Side-chain replacements in a minibinder against a terminase small subunit

The site on this bacterial terminase small subunit poses a mixed chemical problem. Arginines and a lysine lie beside methionine, leucine and small residues that leave the helical surface exposed, so a binder has to accommodate both positive charge and nonpolar patches.

Target sequence: MSESDNSTTRKGGLRPGSMTQAHKEALAAGRNRTRIVRAYLDALEKNPTRRGPKRTLEKVRRELAEVANAMVEADTLQRLELVQKRITLQKEVADMEKATDISALEAEFIGVARDYSESKNPAISHEAWRAMGVPARVLKAAGITESAAPSAD

Starting binder, 68 residues: MSKKKKISEEEFEEILEQFDKDFDKEAEKIYEKAPGESPKEFAKNASNKYDDLLNKAYKEREEYNKSQ

In silico complex, binder last:
């Protein structure tokens, strides 16, 4: 057992100035939480919620392949239009890959958000997360509740 | 040596990787000030320091890029 390995085998570290393995692991976990929280919040800021019909990444990639095939025998004006369509589709793929990344980042955020919130003084409130754009469903999944007793800010 | 252009995303990621390595040394200093702290309390204090320094690094990059 790595992190929860208590000190029953030995007193803390070998020397006053040396971190134990448990301390090193706890430090790494804290840095990992910060990285995950920052990545998620940065992703939310760059990809605000939009309304409108959505397409799948697989469909857009299939359309890119169709454009490439159509270029093989395209005349000059058709080629110009296909180049523009390719540019538009490539941008759409990049946007969709960011959205897919947000879902993965969200799952990681849920796993660390409560500990991150409680590591701060004052602790990060539900209201603050909501103001940053974190959905209420995500905060509920992370165990962060709005009805915690009102604390003086 | 050369501050002739903006810091790219790739260059900044390399800077952050070195920052993480350098922070291990700062973490030893934090540990030395309170060697009796549990791993949980130590990590809480060290992570708060890490967060502060990381935020500063992001702000400095942004300010530098705006001035270029």
């Amino acid at each position: 057992m790595s992190e929860s390995d208590n000190s029953t085998t030995r007193k803390g570290g070998l020397r006053p100035g040396s971190m134990t393995q448990a301390h090193k692991e706890a430090l790494a976990a804290g840095r990992n939480r910060t990285r995950i929280v920052r990545a998620y919040l940065d992703a939310l800021e760059k990809n605000p919620t939009r309304r409108g019909p959505k397409r799948t990444l697989e469909k857009v990639r299939r359309e890119l392949a169709e454009v490439a095939n159509a270029m093989v025998e395209a005349d000059t004006l058709q080629r110009l239009e296909l180049v523009q369509k390719r540019i538009t589709l490539q941008k759409e793929v990049a946007d969709m890959e960011k959205a897919t990344d947000i879902s993965a980042l969200e799952a990681e955020f849920i796993g660390v958000a409560r500990d991150y919130s409680e590591s701060k003084n004052p602790a990060i409130s539900h209201e603050a997360w909501r103001a940053m754009g974190v959905p209420a469903r995500v905060l509920k999944a992370a165990g962060i509740t709005e009805s915690a007793a009102p604390s003086a800010d | 040596m050369s501050k002739k252009k903006k810091i790219s995303e790739e260059e900044f990621e390399e800077i952050l990787e070195q920052f993480d390595k350098d922070f291990d040394k700062e973490a030893e200093k934090i540990y030395e000030k309170a060697p009796g702290e549990s791993p949980k309390e130590f990590a809480k204090n060290a992570s708060n320091k890490y967060d502060d320094l990381l935020n500063k690094a992001y702000k400095e990059r942004e300010e530098y890029n705006k001035s270029q």

The binder faces the site with two helices and their connecting loop. All structures and changes in binding described here are computed, and none has been checked by measurement. Each variant is compared with its parent, the best design so far, and every replacement is in the binder.

1. Met1 to Leu leaves computed binding about level. Neither side chain makes a lasting contact with the target from this flexible end of the chain. The starting design remains the parent.

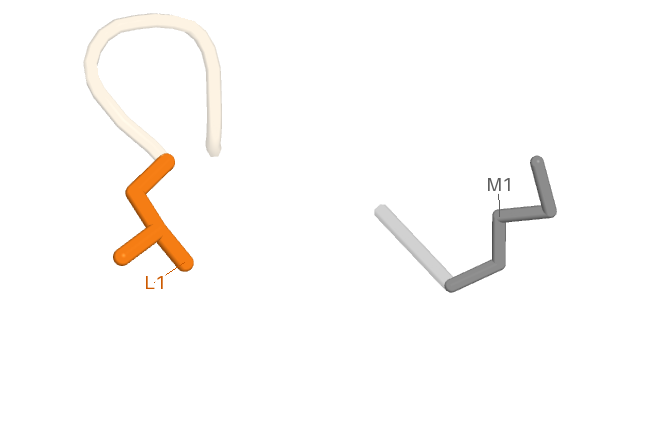
Met1 to Leu, with the old binder laid onto the new pose and no target residue near enough to draw; close-ups show old side chains gray, new ones orange and target residues blue. These views use one predicted model apiece and draw its polar contacts as dashes; the discussion ignores those that don't recur across predictions.

2. With Tyr31 to Met and Lys44 to Gln, the modelled interface deteriorates. In the parent, Tyr31 in helix 1 lies against target Gly17, Ser18, Met19 and His23, while Lys44 in helix 2 touches target Ser119. The variant cannot be placed reliably on the target. Losing the broad aromatic ring is a plausible cause, but the two replacements are not separated, and neither is kept.

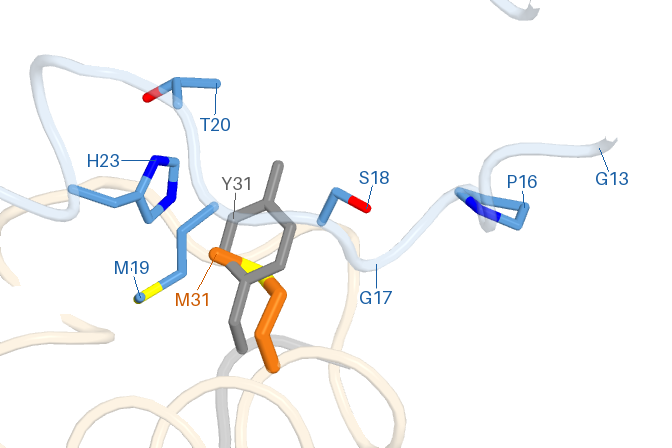
Tyr31 to Met, with target Gly17, Ser18, Met19 and His23 among the residues drawn.

3. The variant carrying Glu17 to Asp and Asp51 to Glu outperforms the parent in silico. Asp17 forms a salt bridge with target Arg35, where Glu17 had no stable partner. The longer Glu51 keeps the packing and salt bridge with target Thr34 and Lys120, respectively, but its hydrogen bond moves from Thr34 to target Tyr116. Binder Tyr50 also gains contact with Arg35, while Asn48 loses a hydrogen bond to the backbone of target Ser119. Either acid could be responsible, and both pass into the new parent.

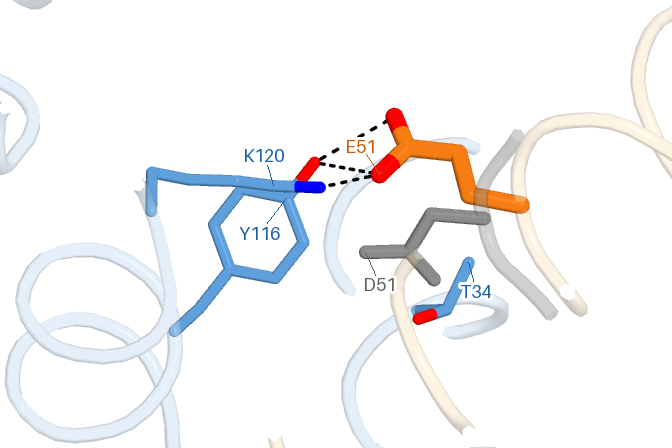
Asp51 to Glu beside target Thr34, Tyr116 and Lys120.

4. Asp20 to Pro together with Phe23 to Leu is expected to give a weaker binder. Asp20 had a backbone hydrogen bond to target Arg31 and a salt bridge with target Arg35; proline only grazes Arg31. Leu23 rests against Arg31, whereas Phe23 met target Leu27. Binder Asp17 and Tyr50 also lose Arg35. Lost charge pairing and a proline within helix 1 are both possible costs, as is the missing ring. The parent stays.

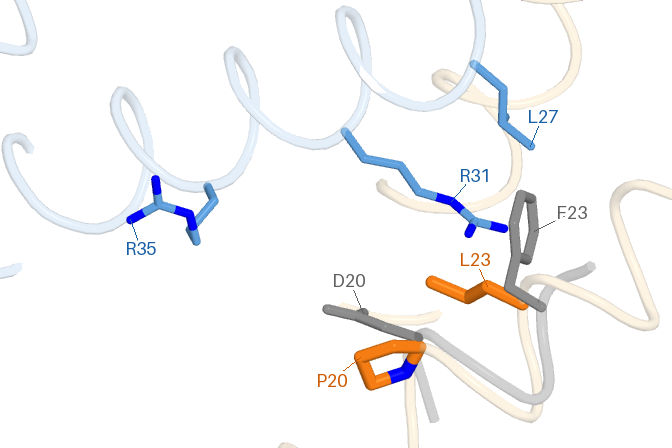
Asp20 to Pro and Phe23 to Leu near target Leu27, Arg31 and Arg35.

5. Computed binding goes down with Gln18 to Leu and Tyr50 to Phe. Binder position 18 has no regular target contact in either form. In helix 2, Phe50 still covers target Arg31 and Thr34 but no longer reaches Arg35. The tyrosine hydroxyl may suit this polar edge, although an effect of Leu18 cannot be excluded. Both are dropped.

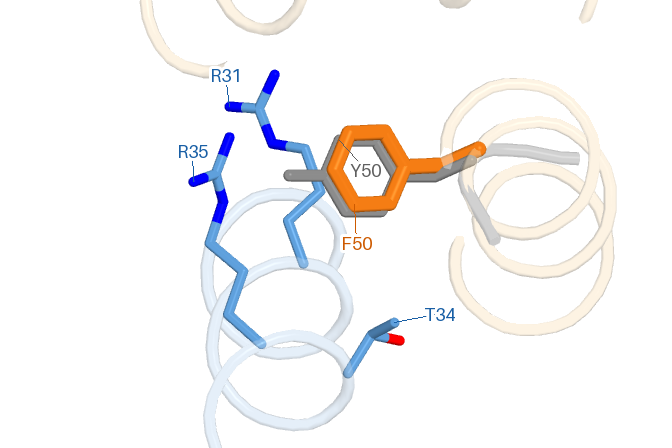
Tyr50 to Phe against target Arg31, Thr34 and Arg35.

6. Pro39 to Gly with Asn48 to Asp makes the design far less likely to bind, by the model. Pro39, at the start of helix 2, fits against target Ala22 and His23; glycine retains only a faint contact with His23. Asp48 turns a hydrogen bond with target Lys120 into a salt bridge, while binder Asp20 loses its backbone bond to target Arg31. Exchanging a rigid ring for flexible glycine may cost both packing and shape, though this is not tested alone. The pair is discarded.

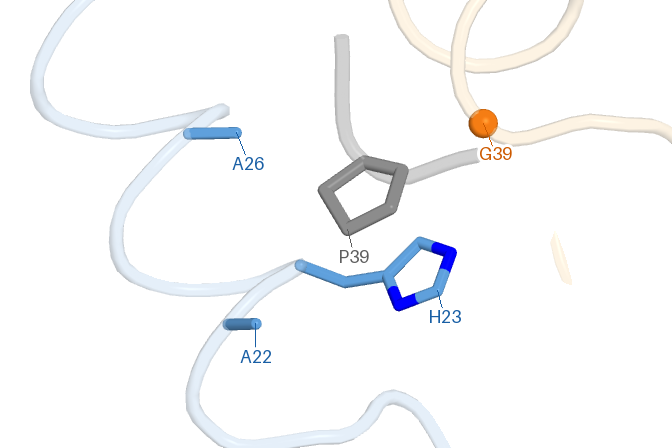
Pro39 to Gly beside target Ala22, His23 and Ala26.

7. Leu54 to Asp underperforms in silico. The helix 2 leucine lay against target Arg35, and aspartate instead forms salt bridges with both Arg35 and target Arg38. Binder Tyr50 gains a hydrogen bond to Arg35, but Asp17, Asp20 and Ala27 in helix 1 each lose a contact. Arginine offers a hydrocarbon stem as well as a charge, and covering that stem may be worth more here than another ion pair. Leu54 is retained.

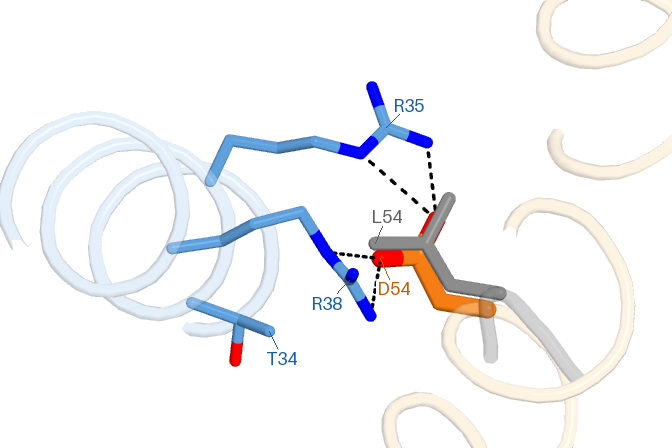
Leu54 to Asp near target Thr34, Arg35 and Arg38.

8. The modelled interface deteriorates on combining Ser38 to Thr with Glu51 to Asp. In the binder's loop, threonine brushes target His23 just as serine did. Asp51 keeps the links to target Tyr116 and Lys120 but gives up packing against Thr34, and binder Asp17 and Tyr50 lose target Arg35. Glutamate's extra methylene may help it span this gap, though Thr38 could contribute to the decline. The parent is unchanged.

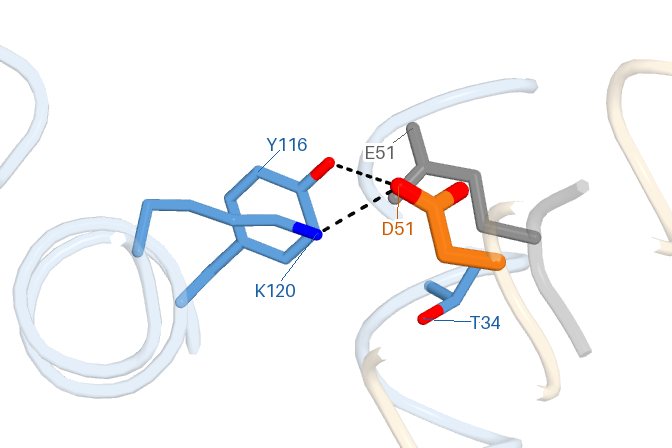
Glu51 to Asp with target Thr34, Tyr116 and Lys120.

9. Leu16 to Ala sends computed binding sharply down. Leucine only skims target Arg35, yet with alanine the model finds no dependable binding arrangement. So small a contact does not explain the result. Leu16 may help hold helix 1 in position against the rest of the binder, and it stays.

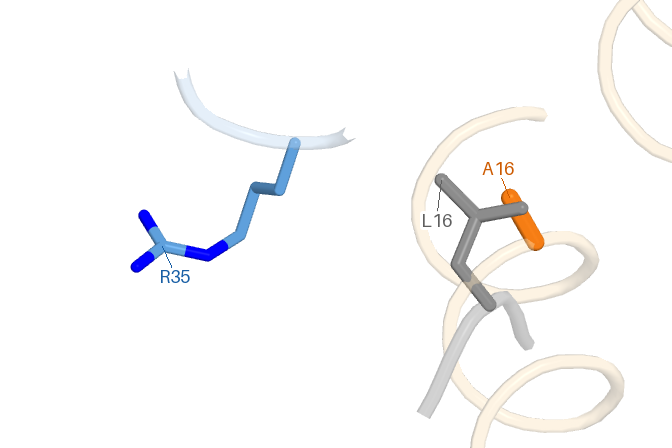
Leu16 to Ala near target Arg35.

10. Ala27 to Pro is expected to be a much weaker binder. The alanine sits against target Leu27, and the proline variant has no trustworthy placement. Proline lacks the amide hydrogen needed for helical hydrogen bonding, so it probably distorts helix 1 where it meets the target. Alanine is kept.

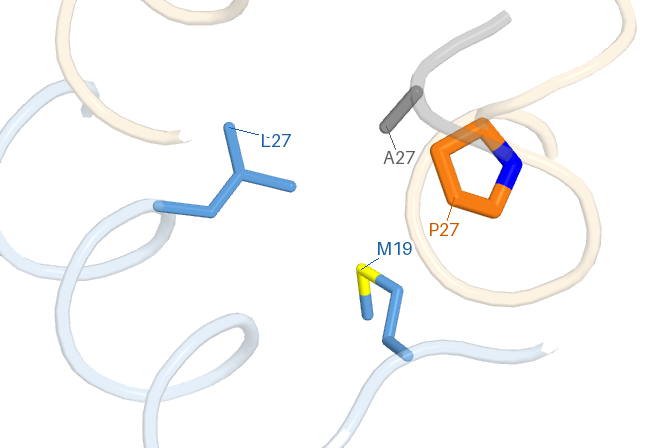
Ala27 to Pro beside target Met19 and Leu27.

11. With Phe23 to Ser and Glu28 to Val, the design is less likely to bind, by the model. Ser23 makes a backbone hydrogen bond to target Arg31, but the ring's contact with target Leu27 is gone. Val28 scarcely reaches target Gly17 and Met19, whereas glutamate lay along Met19. Binder Asp20 also loses its bond to Arg31. Both replacements shorten side chains facing nonpolar residues, so either may matter, and neither is adopted.

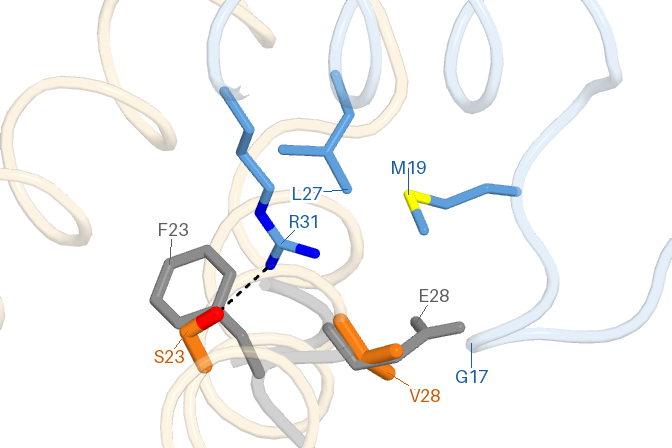
Phe23 to Ser and Glu28 to Val with target Gly17, Met19, Leu27 and Arg31.

12. Asp17 to Glu plus Tyr58 to His performs about as well as the parent in silico. Glu17 gives up the salt bridge with target Arg35. In helix 2, His58 preserves ring packing against target Arg38 and adds a hydrogen bond to it. The effects may cancel, or both may be small. The parent stands.

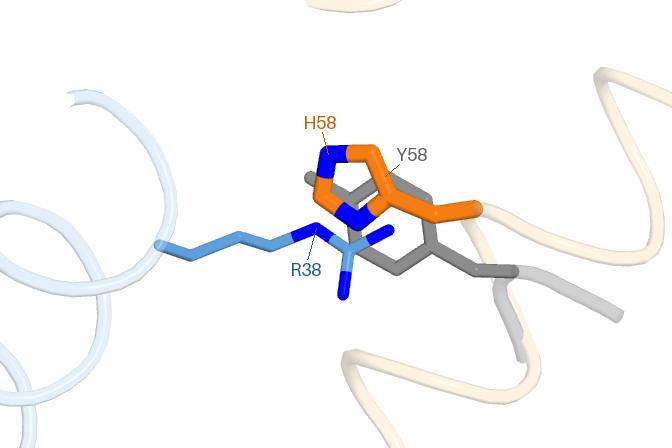
Tyr58 to His against target Arg38.

13. On changing Ala57 to Lys, the modelled interface improves. Neither residue holds a contact with the target from this part of helix 2. Elsewhere, binder Tyr50 trades packing against target Arg35 for a hydrogen bond, and Asp17 loses its salt bridge with that arginine. These shifts offer no clear explanation, and the benefit may be indirect. Lys57 joins Asp17 and Glu51 in the new parent.

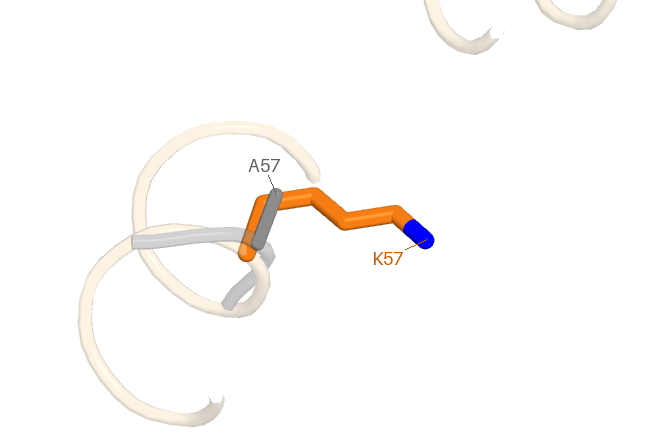
Ala57 to Lys, with no target residue close enough to be drawn.

14. Computed binding goes down for Tyr58 to Pro. Contact between this position and target Arg38 disappears, binder Asn55 loses its hydrogen bond to Arg38, and binder Arg61 comes close to that like charge. Binder Ser47 and Tyr50 lose contacts too, although Asp17 and Glu51 gain some. Proline probably disturbs helix 2 as well as removing the aromatic face, and it is not kept.

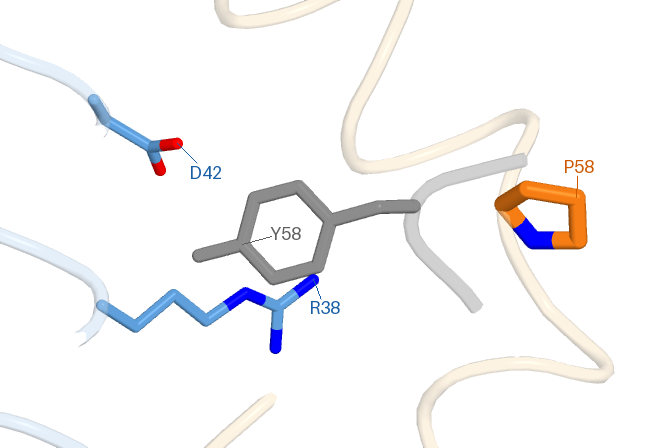
Tyr58 to Pro near target Arg38 and Asp42.

15. Tyr31 to Gln is expected to make a weaker binder. Tyrosine covers target Gly17, Ser18, Met19 and His23, and in this parent it also hydrogen-bonds to the Ser18 backbone. Glutamine keeps only Met19, and binder Lys44, Ser47 and Tyr50 lose contacts in the other helix. This single replacement supports the inference from variant 2 that a broad ring suits this patch. Tyr31 remains.

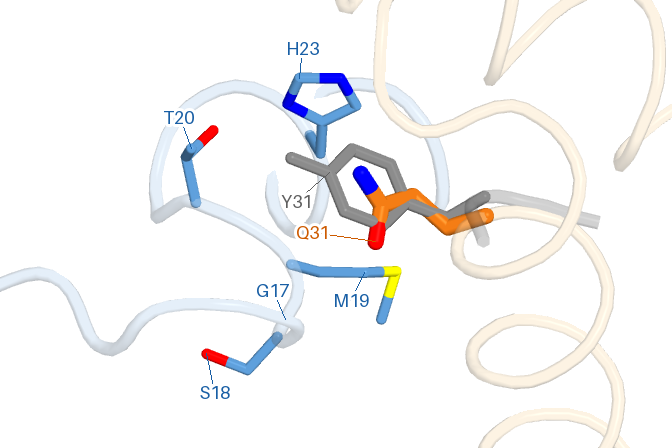
Tyr31 to Gln with target Gly17, Ser18, Met19, Thr20 and His23.

16. Asn55 to Gln leaves the design about as likely to bind, by the model. The longer amide drops the hydrogen bond to target Arg38, while binder Ser47 and Tyr50 lose their links to target Gly30 and Arg35. These interactions appear individually modest, and the parent is retained.

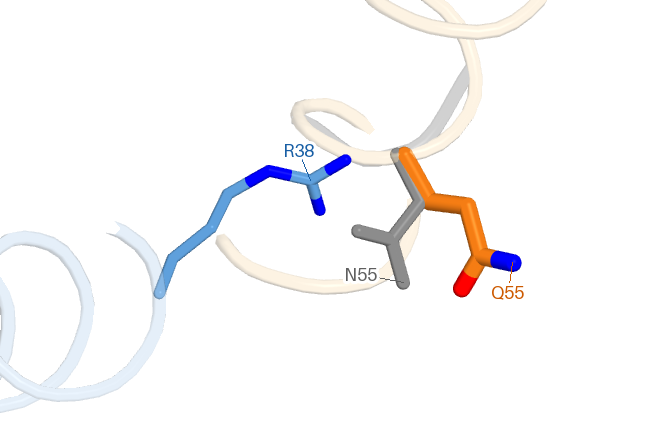
Asn55 to Gln beside target Arg38.

17. Computed binding holds steady with Ser38 to Asn. Both small polar residues make only glancing contact with target His23 from the binder's loop, which may explain the indifference. Ser38 stays.

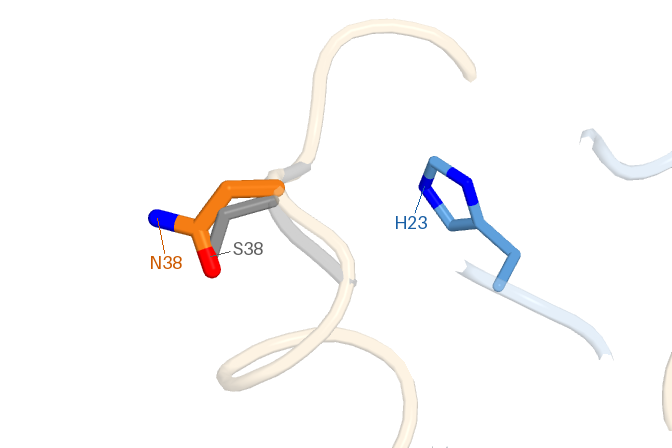
Ser38 to Asn near target His23.

18. The Tyr58 to Asp variant underperforms in silico. A salt bridge takes the place of ring packing against target Arg38, and binder Leu54 gains contact with that arginine, but Leu16, Ser47 and Tyr50 each lose a target contact. Taken with histidine and proline at this position, the result suggests that a flat ring serves Arg38 better than a short acid. Tyr58 is kept.

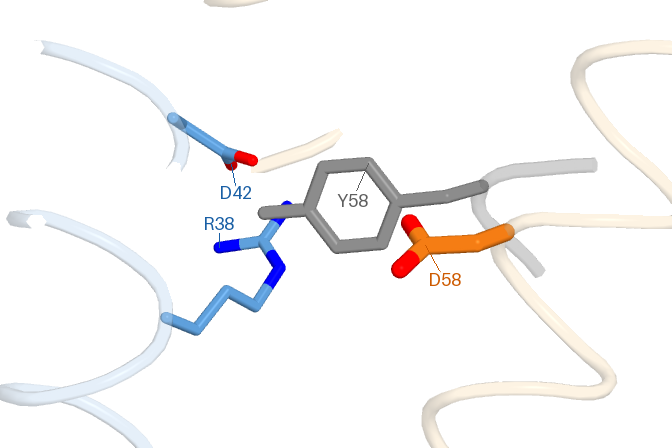
Tyr58 to Asp with target Arg38 and Asp42.

19. Ser47 to Ile is expected to be a stronger binder. From helix 2, serine touched only target Gly30; isoleucine reaches both Gly30 and Arg31. Binder Glu51 gains a hydrogen bond to target Thr34, while Asn48 loses one to target Lys120. Glycine leaves room on the target helix, and the larger nonpolar side chain probably fills it. Ile47 is carried forward.

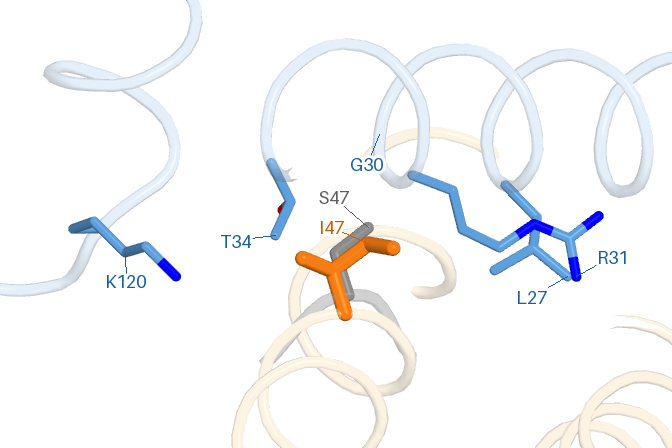
Ser47 to Ile among target Leu27, Gly30, Arg31, Thr34 and Lys120.

Variant 19 is the best design overall, carrying Glu17 to Asp, Ser47 to Ile, Asp51 to Glu and Ala57 to Lys. It far outperforms the starting design in silico, and its interface is modelled with confidence.

Final binder: MSKKKKISEEEFEEILDQFDKDFDKEAEKIYEKAPGESPKEFAKNAINKYEDLLNKKYKEREEYNKSQ

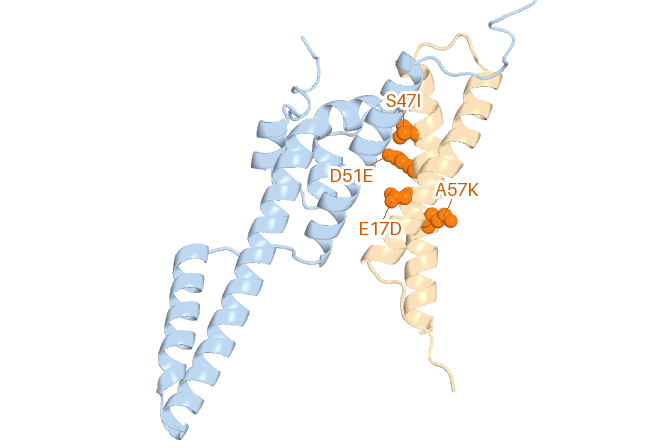
The whole final complex, with the target pale blue, the binder pale orange and side chains that differ from the start as orange spheres.

For this target, the predictions favor close packing supported by well-placed acids. Around target Met19, Ala22 and His23, they favor the aromatic binder Tyr31, within a cluster that includes Ala27, Pro39 and Phe42. Over target Gly30 and Arg31, they favor a bulky nonpolar residue at binder position 47, with Tyr50 nearby. Target Arg35 is best served by leucines at binder positions 16 and 54, and target Arg38 by a ring at 58.

In the final model, binder Asp20 and Asp24 pair with target Arg35 and Arg31, and Glu51 links target Thr34, Tyr116 and Lys120, although no variant isolates these acids. Lys57 is favored for reasons the contacts leave open. The predictions argue against proline within either helix, shrinking Leu16, removing the ring of Tyr31, and exchanging the packing at binder positions 54 or 58 for aspartate, even when it adds a salt bridge.